How do you grip a protein surface where acidic side chains, lysines and hydrophobic groups sit side by side, spread over helix, strand and loop? That was the problem posed by this site on a DUF370 domain-containing protein from Clostridia. Every structure and outcome I will describe is a prediction, not an experimental result.

Here is the target: MYVHLGGNVVVPDDEIIAVFNIDVKSSKDTSEFLRIAEEEGFIVKISDDNIKSFVITERNKKSIIYISPISSYTIIKRALKYSE

And here is the starting antibody Fv: VH: EVQLVESGGGLVQPGGSLRLSCAASGFNIEYNDIHWVRQAPGKGLEWVAYINLLVDSIYYADSVKGRFTISADTSKNTAYLQMNSLRAEDTAVYYCARGPLRDEPSRHYLAYWGQGTLVTVSS VL: DIQMTQSPSSLSASVGDRVTITCRASQSISSYLAWYQQKPGKAPKLLIYSASSLQSGVPSRFSGSRSGTDFTLTISSLQPEDFATYYCQQYNSYPRTFGQGTKVEIK

Predicted complex (target, then binder):
């Protein structure tokens, strides 16, 4: 089933690999990961403002990292609700 | 609406310093990219620098590395270009610009541009 | 660095002419190529992104295409307001690089 990530973006729940609160971007390892992902074109930004999470997905061996205005808690609830 | 307003241009002697500002409105610079692009009089466009605070990424063109520093103040929603050791070839109109809002991969073309500010480096 | 070689550097054409401007990348940039229009005294304006996608509000007489590392901007019927300089730009990698520009003059 599909999980809404904000705006017009929905993803299949089985494609979600991990969900992080945006505040973890301040760690050195997370910051470097996001920088490399941006350089390689893997980041899709859903909103200009009020960013709360980033969501790692994989489909057909391709990774996409969504930058979402929806909290990581809410996304996890939505994903668990549908994956049962 | 997205707006970008450059300021701080002016006349400066070779070897001098100048700080340009890019005041943003309609979006939060903490989550978005800002680029500086310059154009010497009668010449083409040259990309100068890039900052993206969301992903903690900064890049410079080789022509300005070590002399220019890009930065941002999120509380003022403003990006800066500190230009040191200025040379005559740095004379240009300096534009700030940003990429599109959404849903494309993170490789950004420049969808929004400011009006530019003129920097003249001359004795 | 990826070099963008744009041609011609200038051209003169009449209203109604079909105008073609080309841009070649020194290595693969996929479709990460944009075209900008700049009128004298103004900031550049985005026309085309992703090699062929028309930006909102841009007249349909503008089109873009890609063949390998060769990219083309076409104006199907040149209008008086199309007097400008046109730039290609790759956005595949950093540093971002522009072509040297093509000045289009209306006869």
């Amino acid at each position: 089933m599909y999980v809404h990530l904000g705006g017009n973006v929905v993803v299949p729940d089985d494609e979600i690999i991990a969900v992080f609160n945006i505040d973890v971007k301040s760690s050195k390892d997370t910051s470097e990961f996001l920088r490399i992902a941006e350089e390689e074109g893997f980041i899709v930004k859903i909103s200009d403002d009020n960013i709360k999470s980033f969501v790692i997905t994989e489909r057909n061996k391709k990774s996409i990292i969504y930058i979402s205005p929806i909290s990581s808690y809410t996304i996890i609830k939505r994903a668990l609700k549908y994956s049962e | 609406e997205v707006q970008l307003v450059e300021s701080g241009g002016g006349l400066v002697q070779p070897g001098g310093s100048l700080r340009l500002s890019c005041a943003a409105s309609g979006f939060n610079i903490e989550y978005n990219d800002i680029h500086w692009v310059r154009q010497a009089p009668g010449k083409g466009l040259e990309w100068v620098a890039y900052i993206n605070l969301l992903v903690d990424s900064i890049y410079y063109a080789d022509s300005v590395k070590g002399r220019f520093t890009i930065s941002a103040d999120t509380s003022k929603n403003t990006a800066y270009l500190q230009m040191n050791s200025l040379r005559a070839e740095d004379t240009a109109v300096y534009y700030c610009a940003r990429g599109p809002l959404r849903d494309e991969p993170s490789r950004h073309y420049l969808a929004y541009w400011g009006q530019g500010t003129l920097v003249t480096v001359s004795s | 660095d990826i070099q963008m070689t744009q041609s011609p550097s200038s051209l003169s054409a009449s209203v109604g002419d079909r105008v073609t401007i080309t841009c070649r990348a020194s290595q693969s940039i996929s479709s990460y190529l944009a075209w900008y229009q700049q009128k004298p005294g103004k900031a550049p304006k985005l026309l085309i992104y992703s090699a062929s996608s028309l930006q909102s509000g841009v007249p349909s007489r503008f089109s873009g295409s890609r063949s390998g590392t060769d990219f083309t901007l076409t104006i199907s019927s040149l209008q008086p307001e199309d007097f400008a300089t046109y730039y290609c730009q790759q956005y595949n990698s950093y540093p971002r690089t522009f072509g040297q520009g093509t000045k289009v003059e209306i006869k």

Numbering runs sequentially along each chain. I will call the antibody's residues heavy or light; all others belong to the target. Each candidate was made from the best design so far, the parent.

When heavy N28S was introduced into CDR-H1, predicted binding was essentially unchanged. The asparagine had rested against D49, while the shorter serine only grazed D48 and D49, so that packing probably mattered little. The parent stayed.

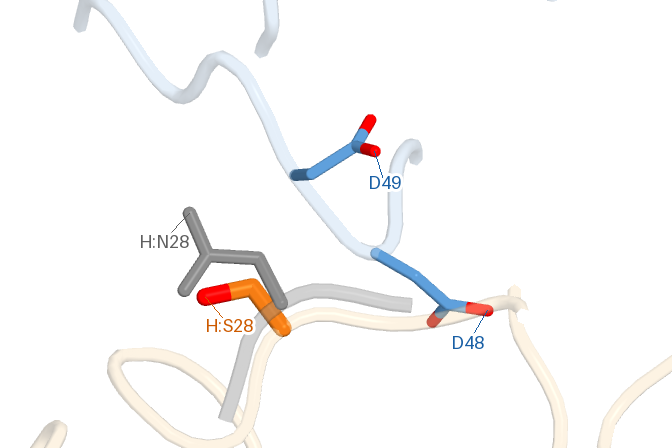
Heavy N28S is shown by D48 and D49, with the old side chain gray, the new one orange and target residues blue. In every panel, a dashed line is a polar contact in that particular model; the discussion ignores those that don't recur across predictions.

Heavy L53F, in CDR-H2, was modelled as an equally effective binder and was not kept. Both side chains merely brushed K25, so the ring found no new partner. Heavy L101 lost its packing on D48, at no evident cost.

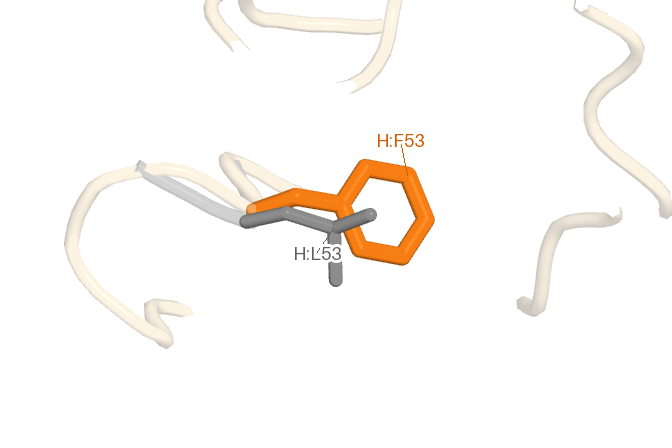
Heavy L53F is shown with no target residue near enough to draw.

With heavy N32D + R107K in place, the antibody was expected to bind better, and this became the parent. In CDR-H1, the aspartate traded hydrogen bonds to K45 and the D48 backbone for a salt bridge with K45, though it sat near the like charge of D48. In CDR-H3, the lysine packed against E40, which the arginine had hardly reached. Together these gains apparently outweighed the loss of heavy R98's salt bridge to D48.

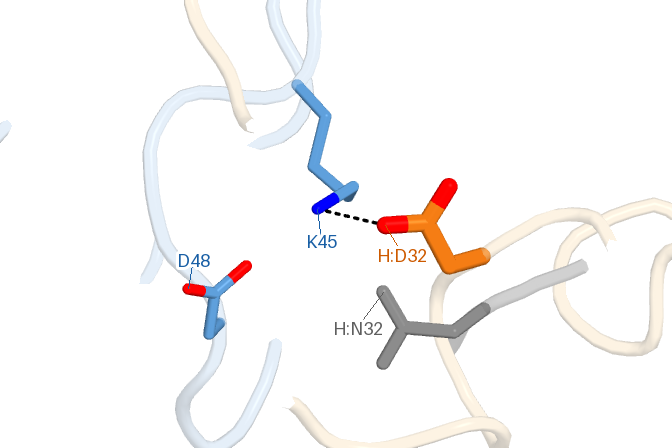
Heavy N32D is shown with K45 and D48.

Heavy Y31W came out as affinity-enhancing in the prediction and was carried forward. The CDR-H1 tyrosine had lain against D49 and I51. Tryptophan reached I22, K25 and I51, and its backbone hydrogen-bonded to K45. The larger ring probably covered this hydrophobic patch better.

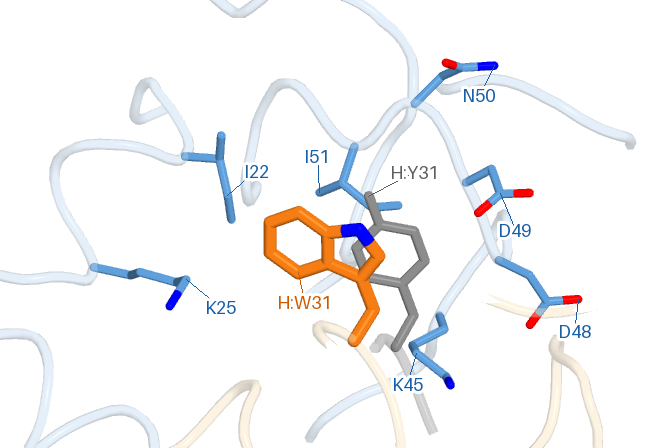
Heavy Y31W is shown among I22, K25, K45, D49 and I51.

The heavy L101S + R102P candidate lost predicted affinity and was dropped. In CDR-H3, the leucine had packed on D48, and the arginine had lain along I46 and formed a salt bridge with D48. Serine made no lasting contact, and proline only skimmed V44. Despite new contacts elsewhere, heavy D103 lost its backbone pairing with K45, which suggests a displaced loop.

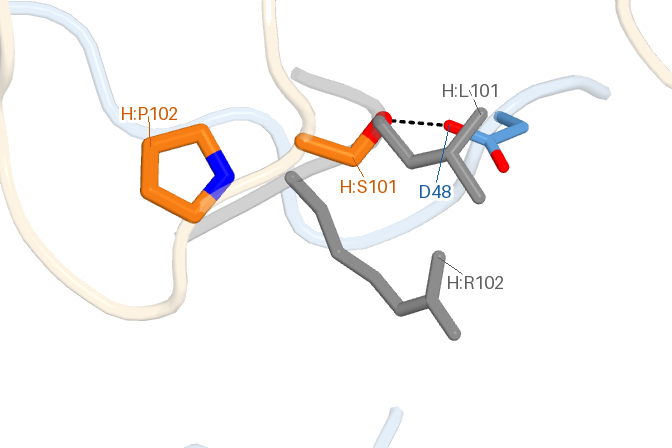
Heavy L101S + R102P is shown near D48, with the old binder laid onto the new pose.

When heavy E104L + S106Y went into the parent, predicted binding was greatly weakened. The glutamate had scarcely met the target, but the serine had hydrogen-bonded to the backbone of E38, F42 and I43. This candidate could not be placed reliably, so I can only suspect that tyrosine was too bulky there.

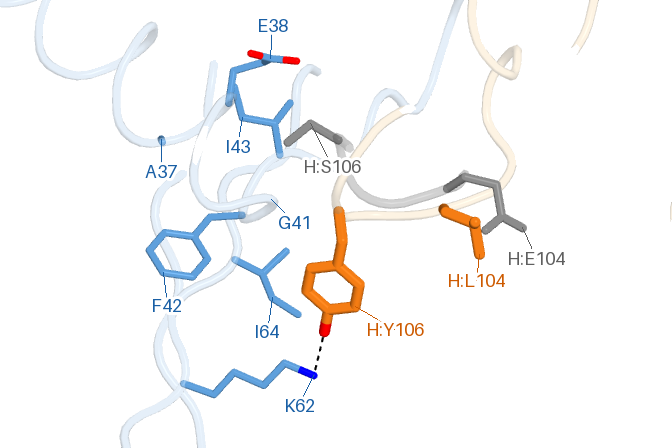
Heavy E104L + S106Y is shown with target residues including E38, F42 and I43.

Heavy S106P + K107E was computed to be a far weaker binder, with no trustworthy pose. Proline lacks both the hydroxyl and the backbone NH that serine offered, and glutamate put a negative charge where lysine had lain against E39 and E40. Either could have been responsible. The parent stood.

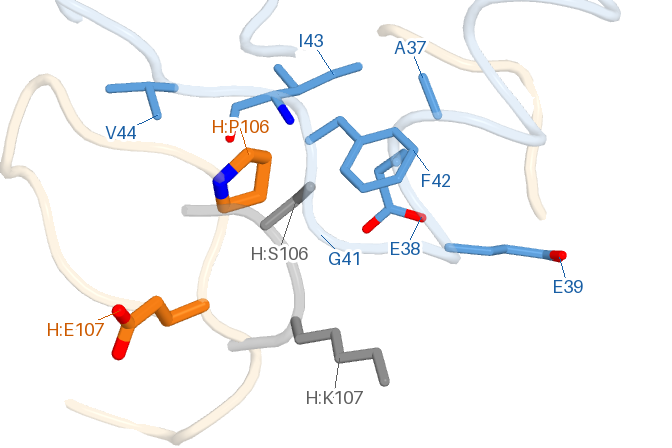
Heavy S106P + K107E is shown near E38, E39 and I43, with the candidate laid onto the earlier design's pose.

With heavy D32G + Y50R in place, the antibody was predicted to bind better, giving a new parent. Glycine gave up the salt bridge to K45, while in CDR-H2 the arginine replaced tyrosine's hydrogen bond to E38 with a salt bridge. Heavy N52 gained a hydrogen bond to E38, and the heavy L54 backbone gained one to K25, although some packing was lost, including heavy W31 on K25. Better pairing with E38 is a likely explanation, but the two changes were never separated.

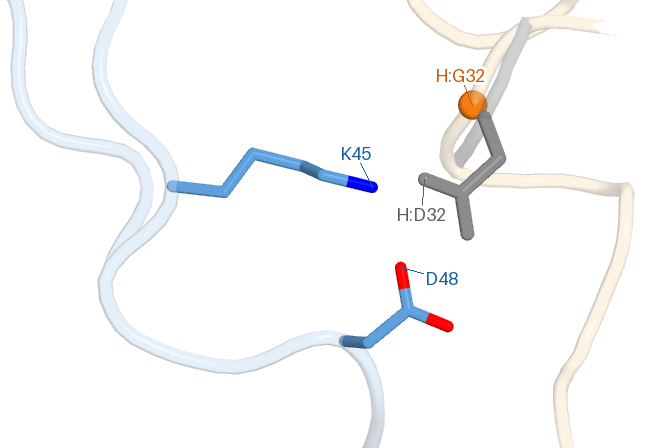
Heavy D32G is shown with K45 and D48.

For heavy G32Y + P105N, the prediction was a sharp drop in affinity. The glycine had only brushed K45, and the proline G41, I43 and V44. No reliable pose emerged, and those faint contacts do not explain the loss.

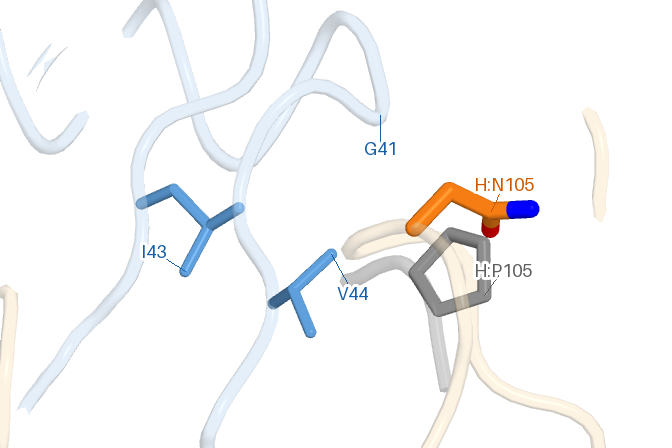
Heavy P105N is shown with G41, I43 and V44.

The heavy L101P + L110F candidate lost much of its modelled affinity. Heavy L101 had packed on D48 and hydrogen-bonded through its backbone to K45; proline kept neither interaction. Heavy position 110 had no steady target contact before or after. Hydrogen bonds from heavy W31, N52 and L54 also disappeared, suggesting a disturbance beyond CDR-H3.

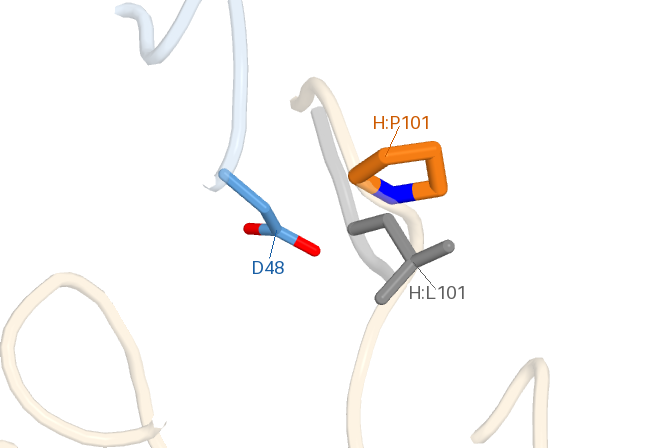
Heavy L101P is shown beside D48.

When heavy L53H + R102H was introduced, predicted binding weakened. Heavy H53 lost the leucine's faint touch on K25, while heavy H102 packed on I46 and S47 as arginine had. The cost may have come next door, where heavy L54 let go of K25 and I67.

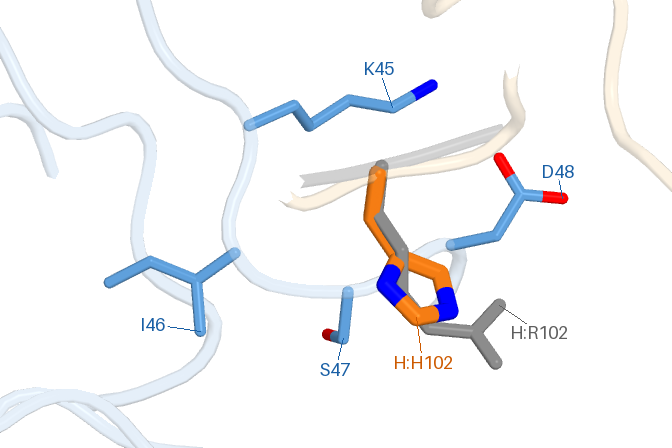
Heavy R102H is shown with K45, I46, S47 and D48.

As a variant of the same parent, heavy P105F was modelled as a far weaker binder. Phenylalanine grazed G41, I43 and V44, just as proline had, yet heavy S106 lost a hydrogen bond to the I43 backbone, and CDR-H2 lost bonds to E38 and K25. I infer that proline's contribution was to shape the loop.

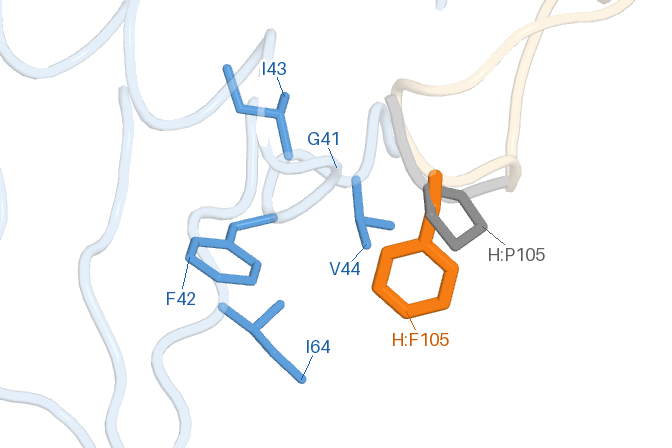
Heavy P105F is shown with G41, F42, I43, V44 and I64.

With heavy R50T + R102E in place, the antibody was expected to bind far worse. Threonine lost the E38 salt bridge and made no steady contact. Glutamate gave up the packing on I46 and S47 and brought a negative charge near D48. Removing two arginines probably suited this acidic surface poorly.

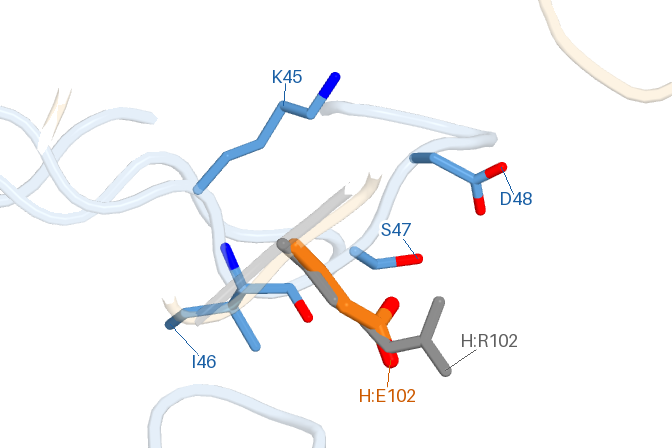
Heavy R102E is shown with K45, I46, S47 and D48.

Heavy R50F + L54I was computed to be strongly affinity-reducing. Phenylalanine lay against E38 without balancing its charge, and heavy N52 lost its bond to that glutamate, though light Y94 gained one. Isoleucine kept the backbone bond to K25 but packed on K45 instead of I67. The missing salt bridge is a suspect, but either change could have contributed.

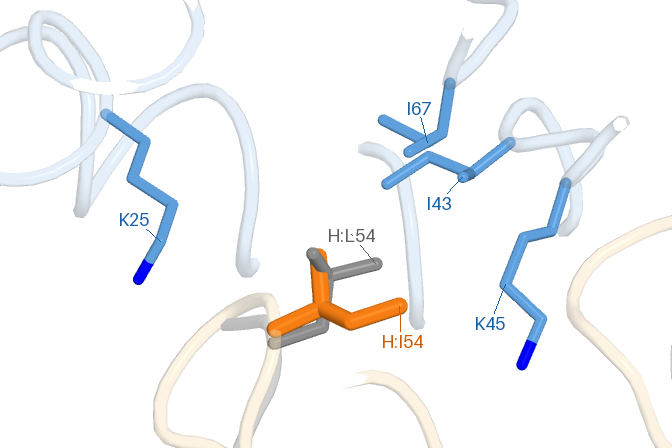
Heavy L54I is shown with K25, I43, K45 and I67.

The candidate carrying heavy L101P alone lost a great deal of predicted affinity. The backbone bond to K45 and the packing on D48 both vanished. So proline needed no help from heavy L110F to do the damage, perhaps because its ring restricted the loop's backbone.

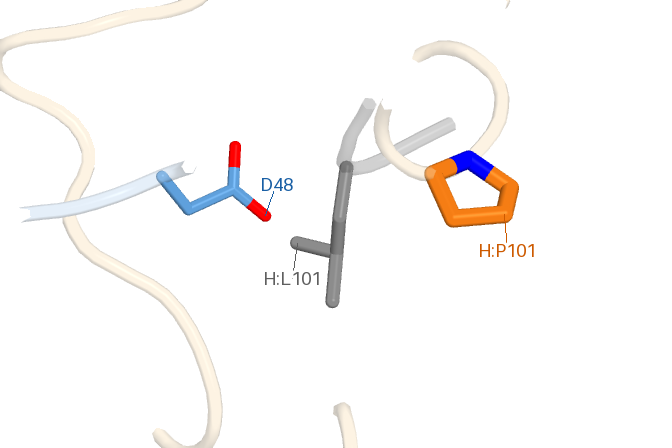
Heavy L101P is shown near D48.

The best design overall therefore carried heavy Y31W + N32G + Y50R + R107K, and it was predicted to bind far better than the start, with a confidently modelled interface.

Here is its sequence: VH: EVQLVESGGGLVQPGGSLRLSCAASGFNIEWGDIHWVRQAPGKGLEWVARINLLVDSIYYADSVKGRFTISADTSKNTAYLQMNSLRAEDTAVYYCARGPLRDEPSKHYLAYWGQGTLVTVSS VL: DIQMTQSPSSLSASVGDRVTITCRASQSISSYLAWYQQKPGKAPKLLIYSASSLQSGVPSRFSGSRSGTDFTLTISSLQPEDFATYYCQQYNSYPRTFGQGTKVEIK

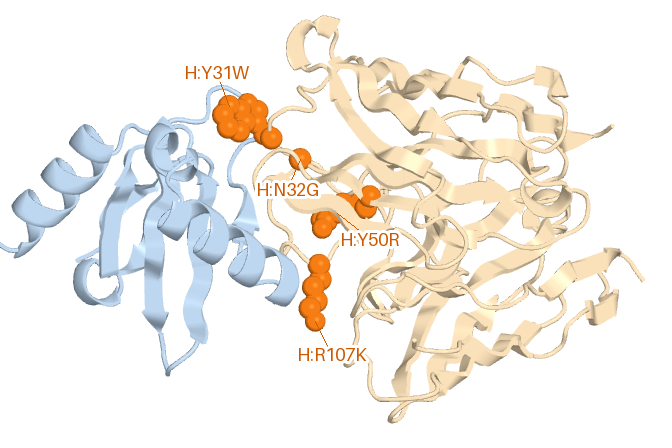
The whole final complex is shown with the target pale blue, the binder pale orange and side chains that differ from the start as orange spheres.

So what did this target want? The predictions favored a large aromatic at heavy 31 to cover I22 and I51, the one gain traced to a single change. They also favored arginine at heavy 50, joining heavy N52 on E38, and lysine at heavy 107 beside E40, though each arrived with a partner. Glycine was acceptable at heavy 32, and hydrophobic heavy L54 and V55 covered I67 and L34.

In CDR-H3, they favored preserving the backbone pairing of heavy D103 with K45 and of small, polar heavy S106 with I43, along with leucine at heavy 101, arginine at heavy 102 and proline at heavy 105. They argued against proline at heavy 101 and phenylalanine at heavy 105. Less directly, through paired changes, they argued against bulk or proline at heavy 106 and against turning the basic residues that face this acidic surface into neutral or negative ones.